Mutating a minibinder against a Chromobacteriaceae phosphohydrolase

The target is a phosphohydrolase from Chromobacteriaceae, and the site is a mostly helical patch of its surface. Every structure and outcome here comes from prediction, and no affinity has been measured.

Target sequence: MRSAFVQTASGRYLDVQDPQPDDIDIADIAHHLAHLCRFGGACRQYYSEAEHAVRMAEILPPRLKLAGLLYGAAKAYAGEAVRPGGRPVRAATQADGGGGGALRPAPVGRRQGRAGDGRRRLLATERRDLMPPDNIEWPILTGVQPLAERIWPMTIAQALASFCAVYEQCRAWSSSAQIRLRQPSVR

Starting binder, 69 residues: PKVNVYSGERFYVVEFKGLAIWFVERNGEFELHSYMPEYLYDELKEELKKEDFDLYKKDGKVYLKRLNQ

A model of the two together, with the target as the first chain:
Amino acid sequence: MRSAFVQTASGRYLDVQDPQPDDIDIADIAHHLAHLCRFGGACRQYYSEAEHAVRMAEILPPRLKLAGLLYGAAKAYAGEAVRPGGRPVRAATQADGGGGGALRPAPVGRRQGRAGDGRRRLLATERRDLMPPDNIEWPILTGVQPLAERIWPMTIAQALASFCAVYEQCRAWSSSAQIRLRQPSVR
Amino acid sequence: PKVNVYSGERFYVVEFKGLAIWFVERNGEFELHSYMPEYLYDELKEELKKEDFDLYKKDGKVYLKRLNQ
């Protein structure tokens, strides 16, 4: 068996190593991300991947908001290495469905223009407001100023609703909204 | 209030007892997308009615609609 399937909130099965465009549902993405804890649950309060995505979109310029909302969407389908078929996290490449990438820490604050700058500021803010206090320097945060406003985490329902509202807004602004989760082939 | 409803163009998210119970527009109706515990149906229906929503069943599926004012 060469496939690695995960079941979605809608009850569908998606092959994380060969995802098809018709298997990807924004409602499932929103649902899954709202139920996934950021930082593996190390925050002092519940703080979801969906809320992180909303806050990323909030701080980015209009043309980047949809990309910011969705840049972590792969976690909705391939978050942990344990999948049907027993495939380990070693399959971290795009050719292996990209799901393994979620089990290797993505370089946080990797410079990718404006998206990377905003991500580092959000990370600094999340650390300040949500992570256990400590005196350890995080090199990725050197010289980074957190955002002024404090994060008061959303509930699951609020995060889910906010994610969907941002998605609807971004779709209304673009007639050529090209949502490319894993850049599926044109069919 | 025991229930909060967050509305979008094509969705409702109902917050009830710590759950996110949400409905997505399909074929002109808002169909339950996520799991909802069967034992909560009657209580949720009563609480949603206080917020001008009706929870109903049709063809083995659960739906939500806004009541007219």

One target helix supplies the largely nonpolar I156, A157, L160, A161, C164 and A165, flanked by T155 and E168. The target's A27, D28 and H31 lie alongside, with A9 and S10 in a nearby loop. Each mutant is built from and compared with the parent sequence, meaning the best design so far. All mutations are in the binder.

The first mutant combines E15D and H33D. E15, on strand 2, hydrogen bonds to target T155 and rests against A157, while the loop residue H33 touches target S10 and A27 and hydrogen bonds to D28. Computed binding goes down sharply, and no reliable pose emerges. Aspartate may be too short at 15 or repelled by D28 at 33, but the effects can't be separated.

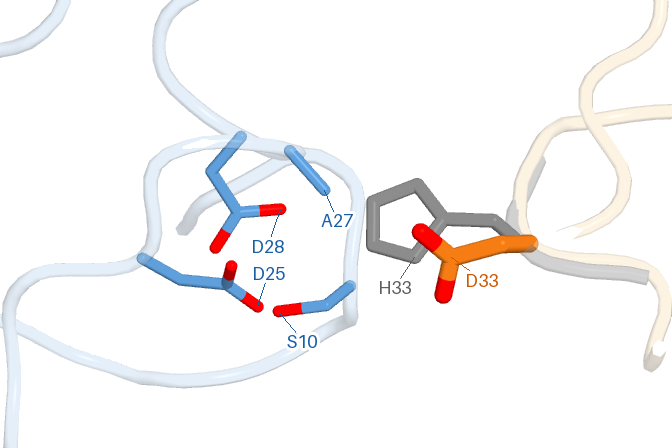
H33D overlaid on the parent's pose, with the old side chain gray, the new one orange, and target S10, D25, A27 and D28 blue. Here and below, any dashes link polar atoms that lie close in one sampled model; the description keeps to bonds found in a majority of the models.

V13M lengthens a strand 2 valine that sits against target A157, L160 and A161. Computed binding falls a long way. The binder can't be placed with confidence, possibly because methionine needs more room than the helix leaves.

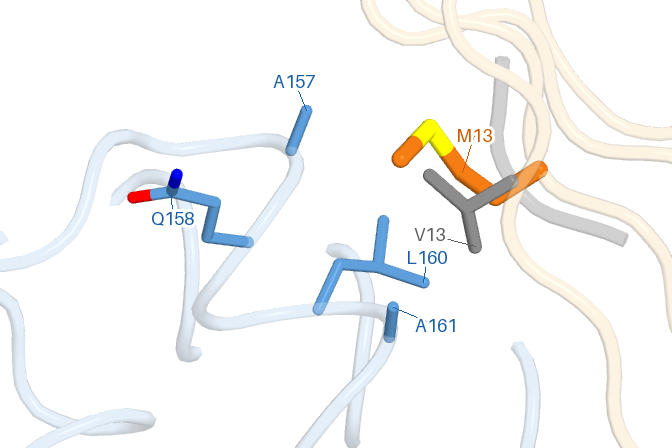
V13M beside target A157, Q158, L160 and A161.

E9Q and R10E change two loop residues that make backbone hydrogen bonds with target E168, with E9 also holding a like charge near it. The result is a large drop in computed binding. Both bonds survive, but E10 now brings its own negative charge near E168, and binder W22 loses its hydrogen bond to target H31. The charge reversal at 10 is a plausible cause, though it isn't tested alone.

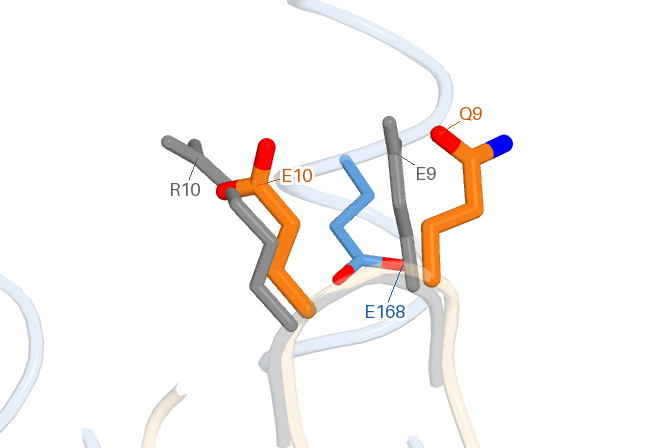
E9Q and R10E near target E168.

E15R reverses the charge of the residue that meets target T155 and A157. Computed binding goes far down, leaving no dependable pose. Arginine can't accept a hydrogen bond through its side chain as glutamate can, so it may be a poor partner for T155.

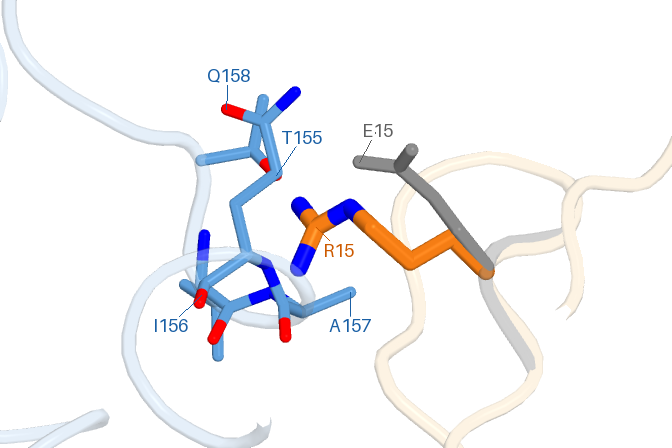
E15R overlaid on the parent's pose, with target T155, I156, A157 and Q158.

Next, E9R puts a positive charge in the loop by target E168, and F11L replaces a strand 2 ring lying across target A161, C164, A165 and E168. Computed binding drops steeply, and the placement is uncertain. Any attraction to E168 may be outweighed by the loss of the ring, although either mutation could be responsible.

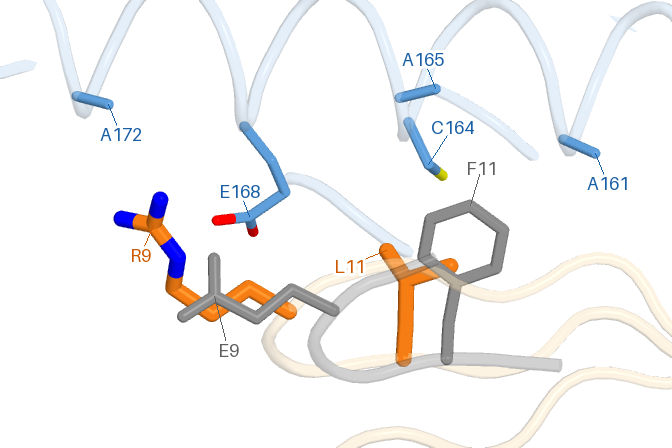
F11L and E9R with target A161, C164, A165, E168 and A172.

F11I changes only that ring on the target helix. Computed binding again goes down heavily, with no trustworthy pose to inspect. Hydrophobicity alone seems insufficient here.

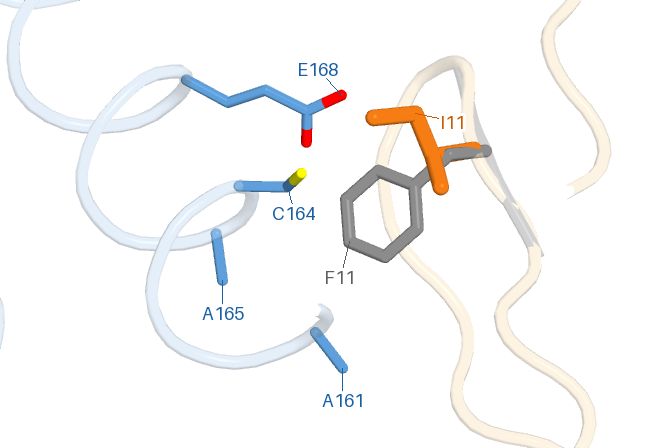
F11I overlaid on the parent's pose, facing target A161, C164, A165 and E168.

V13F puts a ring where valine meets target A157, L160 and A161. The loss in computed binding is large. No clear binding mode is found, and as with methionine, crowding is a reasonable guess.

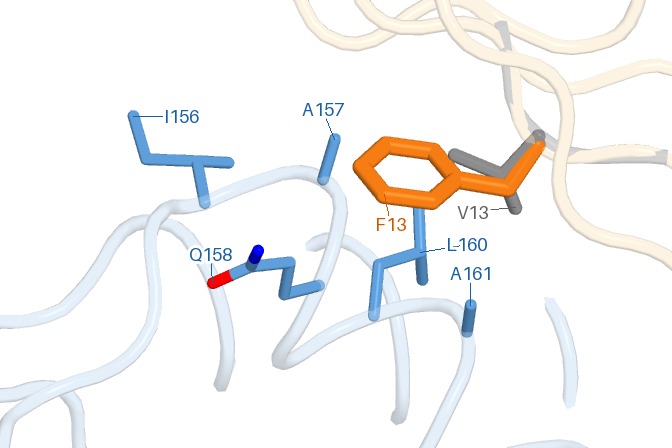
V13F overlaid on the parent's pose, near target I156, A157, Q158, L160 and A161.

F11V offers a small branched side chain to the target surface around A161 and C164, which phenylalanine covers in the parent sequence. Computed binding plunges, and the model can't settle on a pose. Valine probably covers too little of the helix.

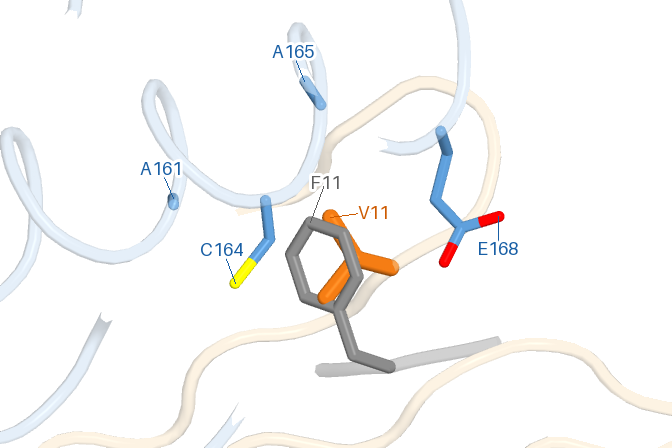
F11V opposite target A161, C164, A165 and E168.

V13S makes the contact with target A157, L160 and A161 smaller and polar. Computed binding goes down by a wide margin, without a credible pose. Taken with methionine and phenylalanine, this suggests that position 13 needs to be both compact and nonpolar.

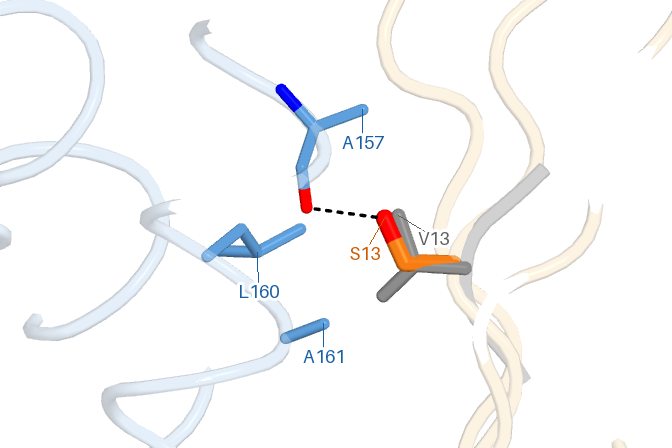
V13S with target A157, L160 and A161.

A20V enlarges a strand 3 alanine that touches target I156 and A157. Computed binding goes down, though less severely. Valine keeps those contacts, but binder E15 loses its hydrogen bond to target T155, so the added bulk may disturb the neighboring strand's fit.

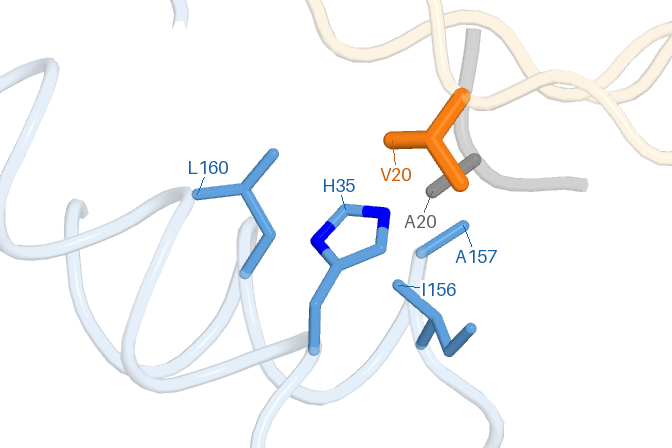
A20V among target H35, I156, A157 and L160.

F11Y adds a hydroxyl to the ring on the target helix, while H33N replaces the histidine that meets target S10, A27 and D28. Computed binding falls sharply, and no pose is convincing. The hydroxyl may be costly to bury, or asparagine may fit poorly by D28.

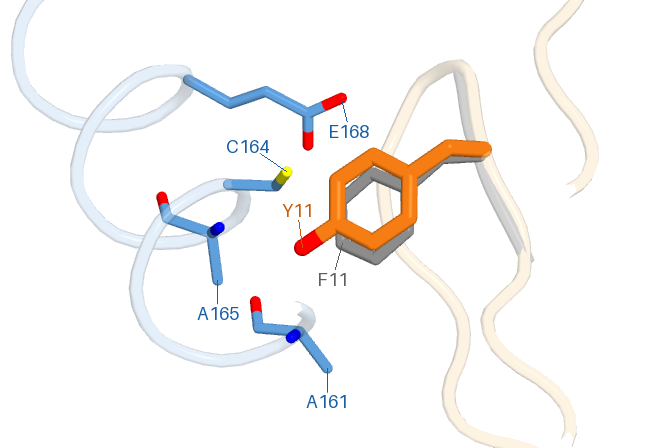
F11Y overlaid on the parent's pose, beside target A161, C164, A165 and E168.

D52G, in a loop, and R66K, on strand 6, alter residues with no consistent target contact. Computed binding goes up, and both mutations enter the parent sequence. Neither new residue engages the target steadily, so the contacts don't explain the gain or show which mutation matters.

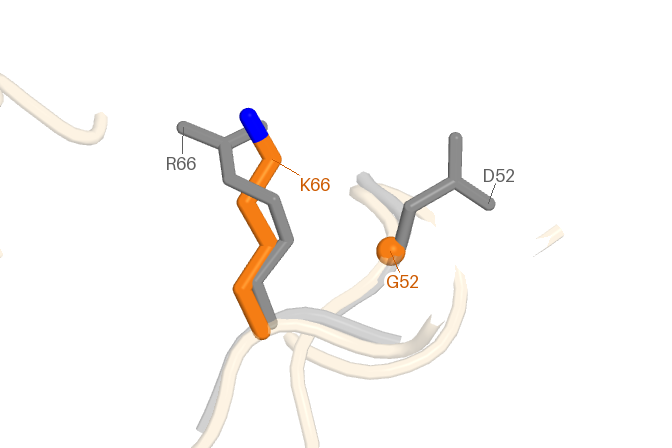
D52G and R66K, with no target residue close enough to draw.

W22S removes a strand 3 tryptophan that lies against target A27, H31, L160 and C164 and hydrogen bonds to H31. Computed binding rises, and this mutant becomes the parent sequence. Serine only grazes L160, but binder A20 regains the contact with target I156 that it had at the start, and binder H33 adds a hydrogen bond to the backbone of target D28. Removing the bulky ring may let its neighbors seat better.

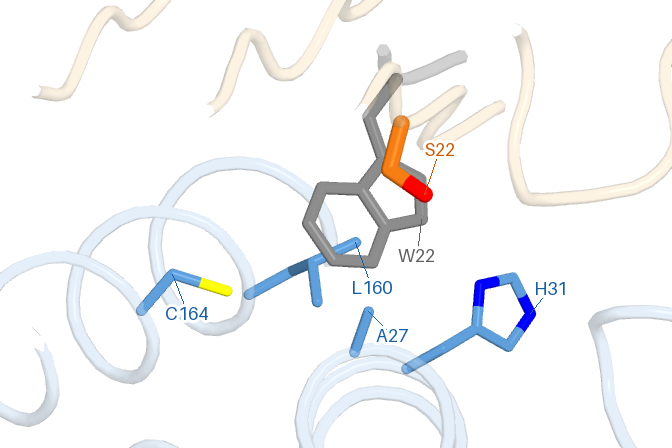
W22S with target A27, H31, L160 and C164.

E25K changes a strand 3 residue with no lasting target contact, and S34T changes a loop serine that brushes target A9 and H31. Computed binding is about the same, so neither is kept. T34 sits more firmly against H31, to no evident benefit, and K25 stays uninvolved.

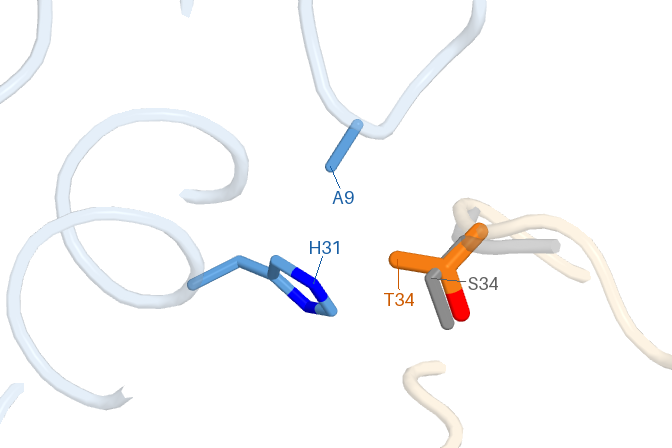
S34T near target A9 and H31.

Another mutant pairs S34T, at that same light contact, with M36Y, at a loop position that doesn't consistently reach the target. Computed binding holds roughly level, and the parent sequence stays. T34 now rests on target A9 and H31 and binder Y35 on target S10, while Y36 finds no steady partner. Binder H33 loses its bond to the target D28 backbone, so gains and losses may cancel.

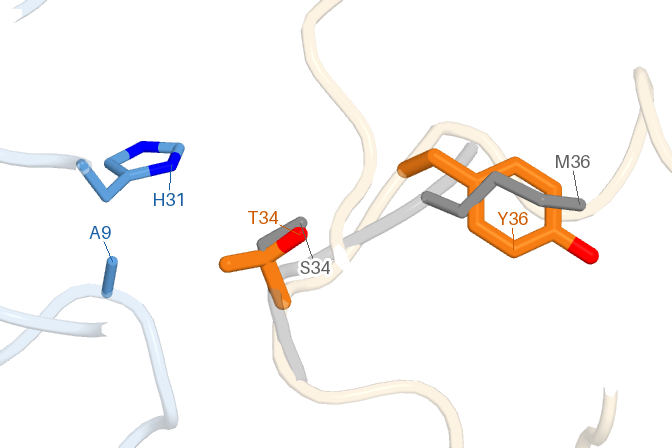
S34T and M36Y with target A9 and H31.

E9R and E15Y replace the glutamate near target E168 and the one that meets target T155 and A157. Computed binding goes down a great deal. R9 keeps the backbone bond but forms no salt bridge to E168. Y15 still touches A157 without bonding to T155, and binder A20 loses contact with target I156. The other results at 15 make the tyrosine a likely culprit, but E9R may contribute.

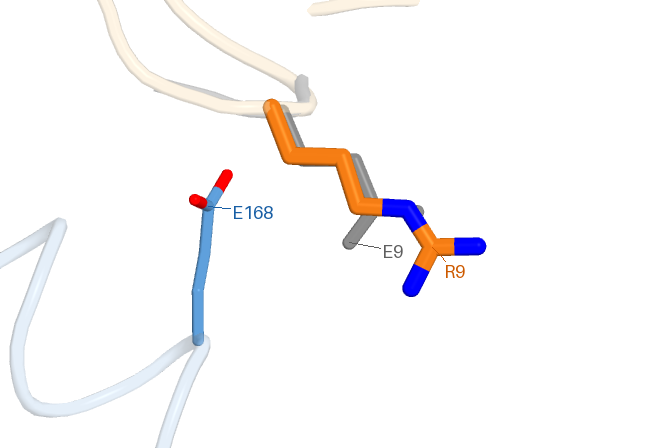
E9R beside target E168.

H33Y replaces the histidine that touches target S10 and A27 and bonds to both the side chain and backbone of D28. It comes with G60K, at a loop position without regular target contact. Computed binding drops steeply. Y33 keeps all those interactions and also leans on D28, while K60 picks up none, so the contacts don't account for the loss. Tyrosine may fit less well, or the loop may need glycine's flexibility.

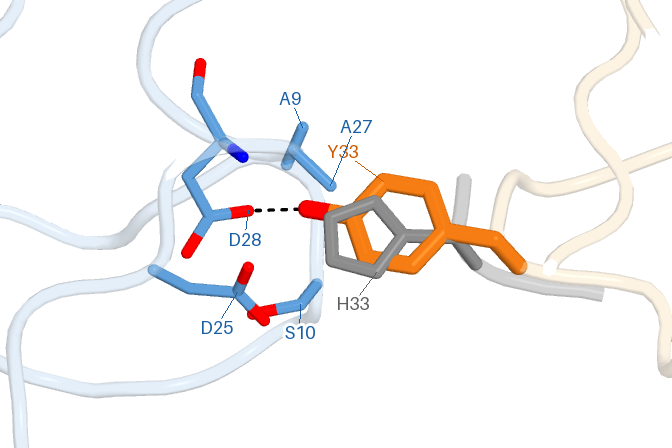
H33Y with target A9, S10, D25, A27 and D28.

The best design overall carries W22S, D52G and R66K. Its computed binding is far above that of the starting binder, and its interface is predicted with confidence.

Final sequence: PKVNVYSGERFYVVEFKGLAISFVERNGEFELHSYMPEYLYDELKEELKKEGFDLYKKDGKVYLKKLNQ

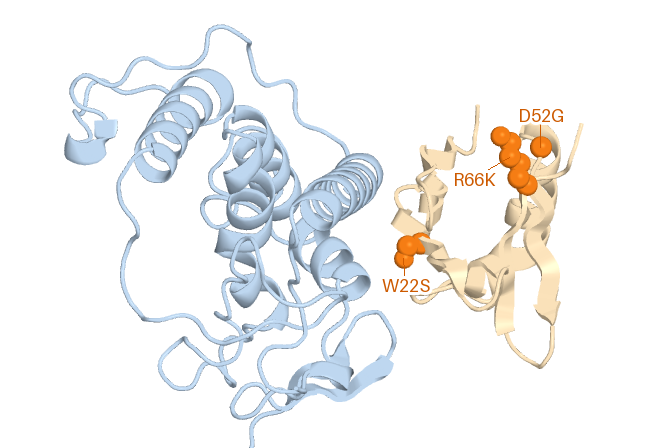
The final complex, with the target pale blue, the binder pale orange, and the changes W22S, D52G and R66K marked by orange spheres.

For this target, the predictions favor a closely fitted nonpolar face against the helix around A157 to A165. On the binder, that means phenylalanine at 11, compact valine at 13 and small alanine at 20, joined by Y6, which touches target A157, Q158 and A161 but is never varied. At 22, serine is preferred to tryptophan despite making less contact. Around this core, binder E15 hydrogen bonds to target T155, binder H33 to target D28, and the binder's E9 and R10 make backbone bonds with target E168. The evidence at 9, 10 and 33 comes only from double mutants.

The predictions argue against aliphatic replacements at 11, larger or polar residues at 13, extra bulk at 20 and giving up glutamate at 15. They also favor keeping G52 and K66 together, for reasons the interface doesn't reveal.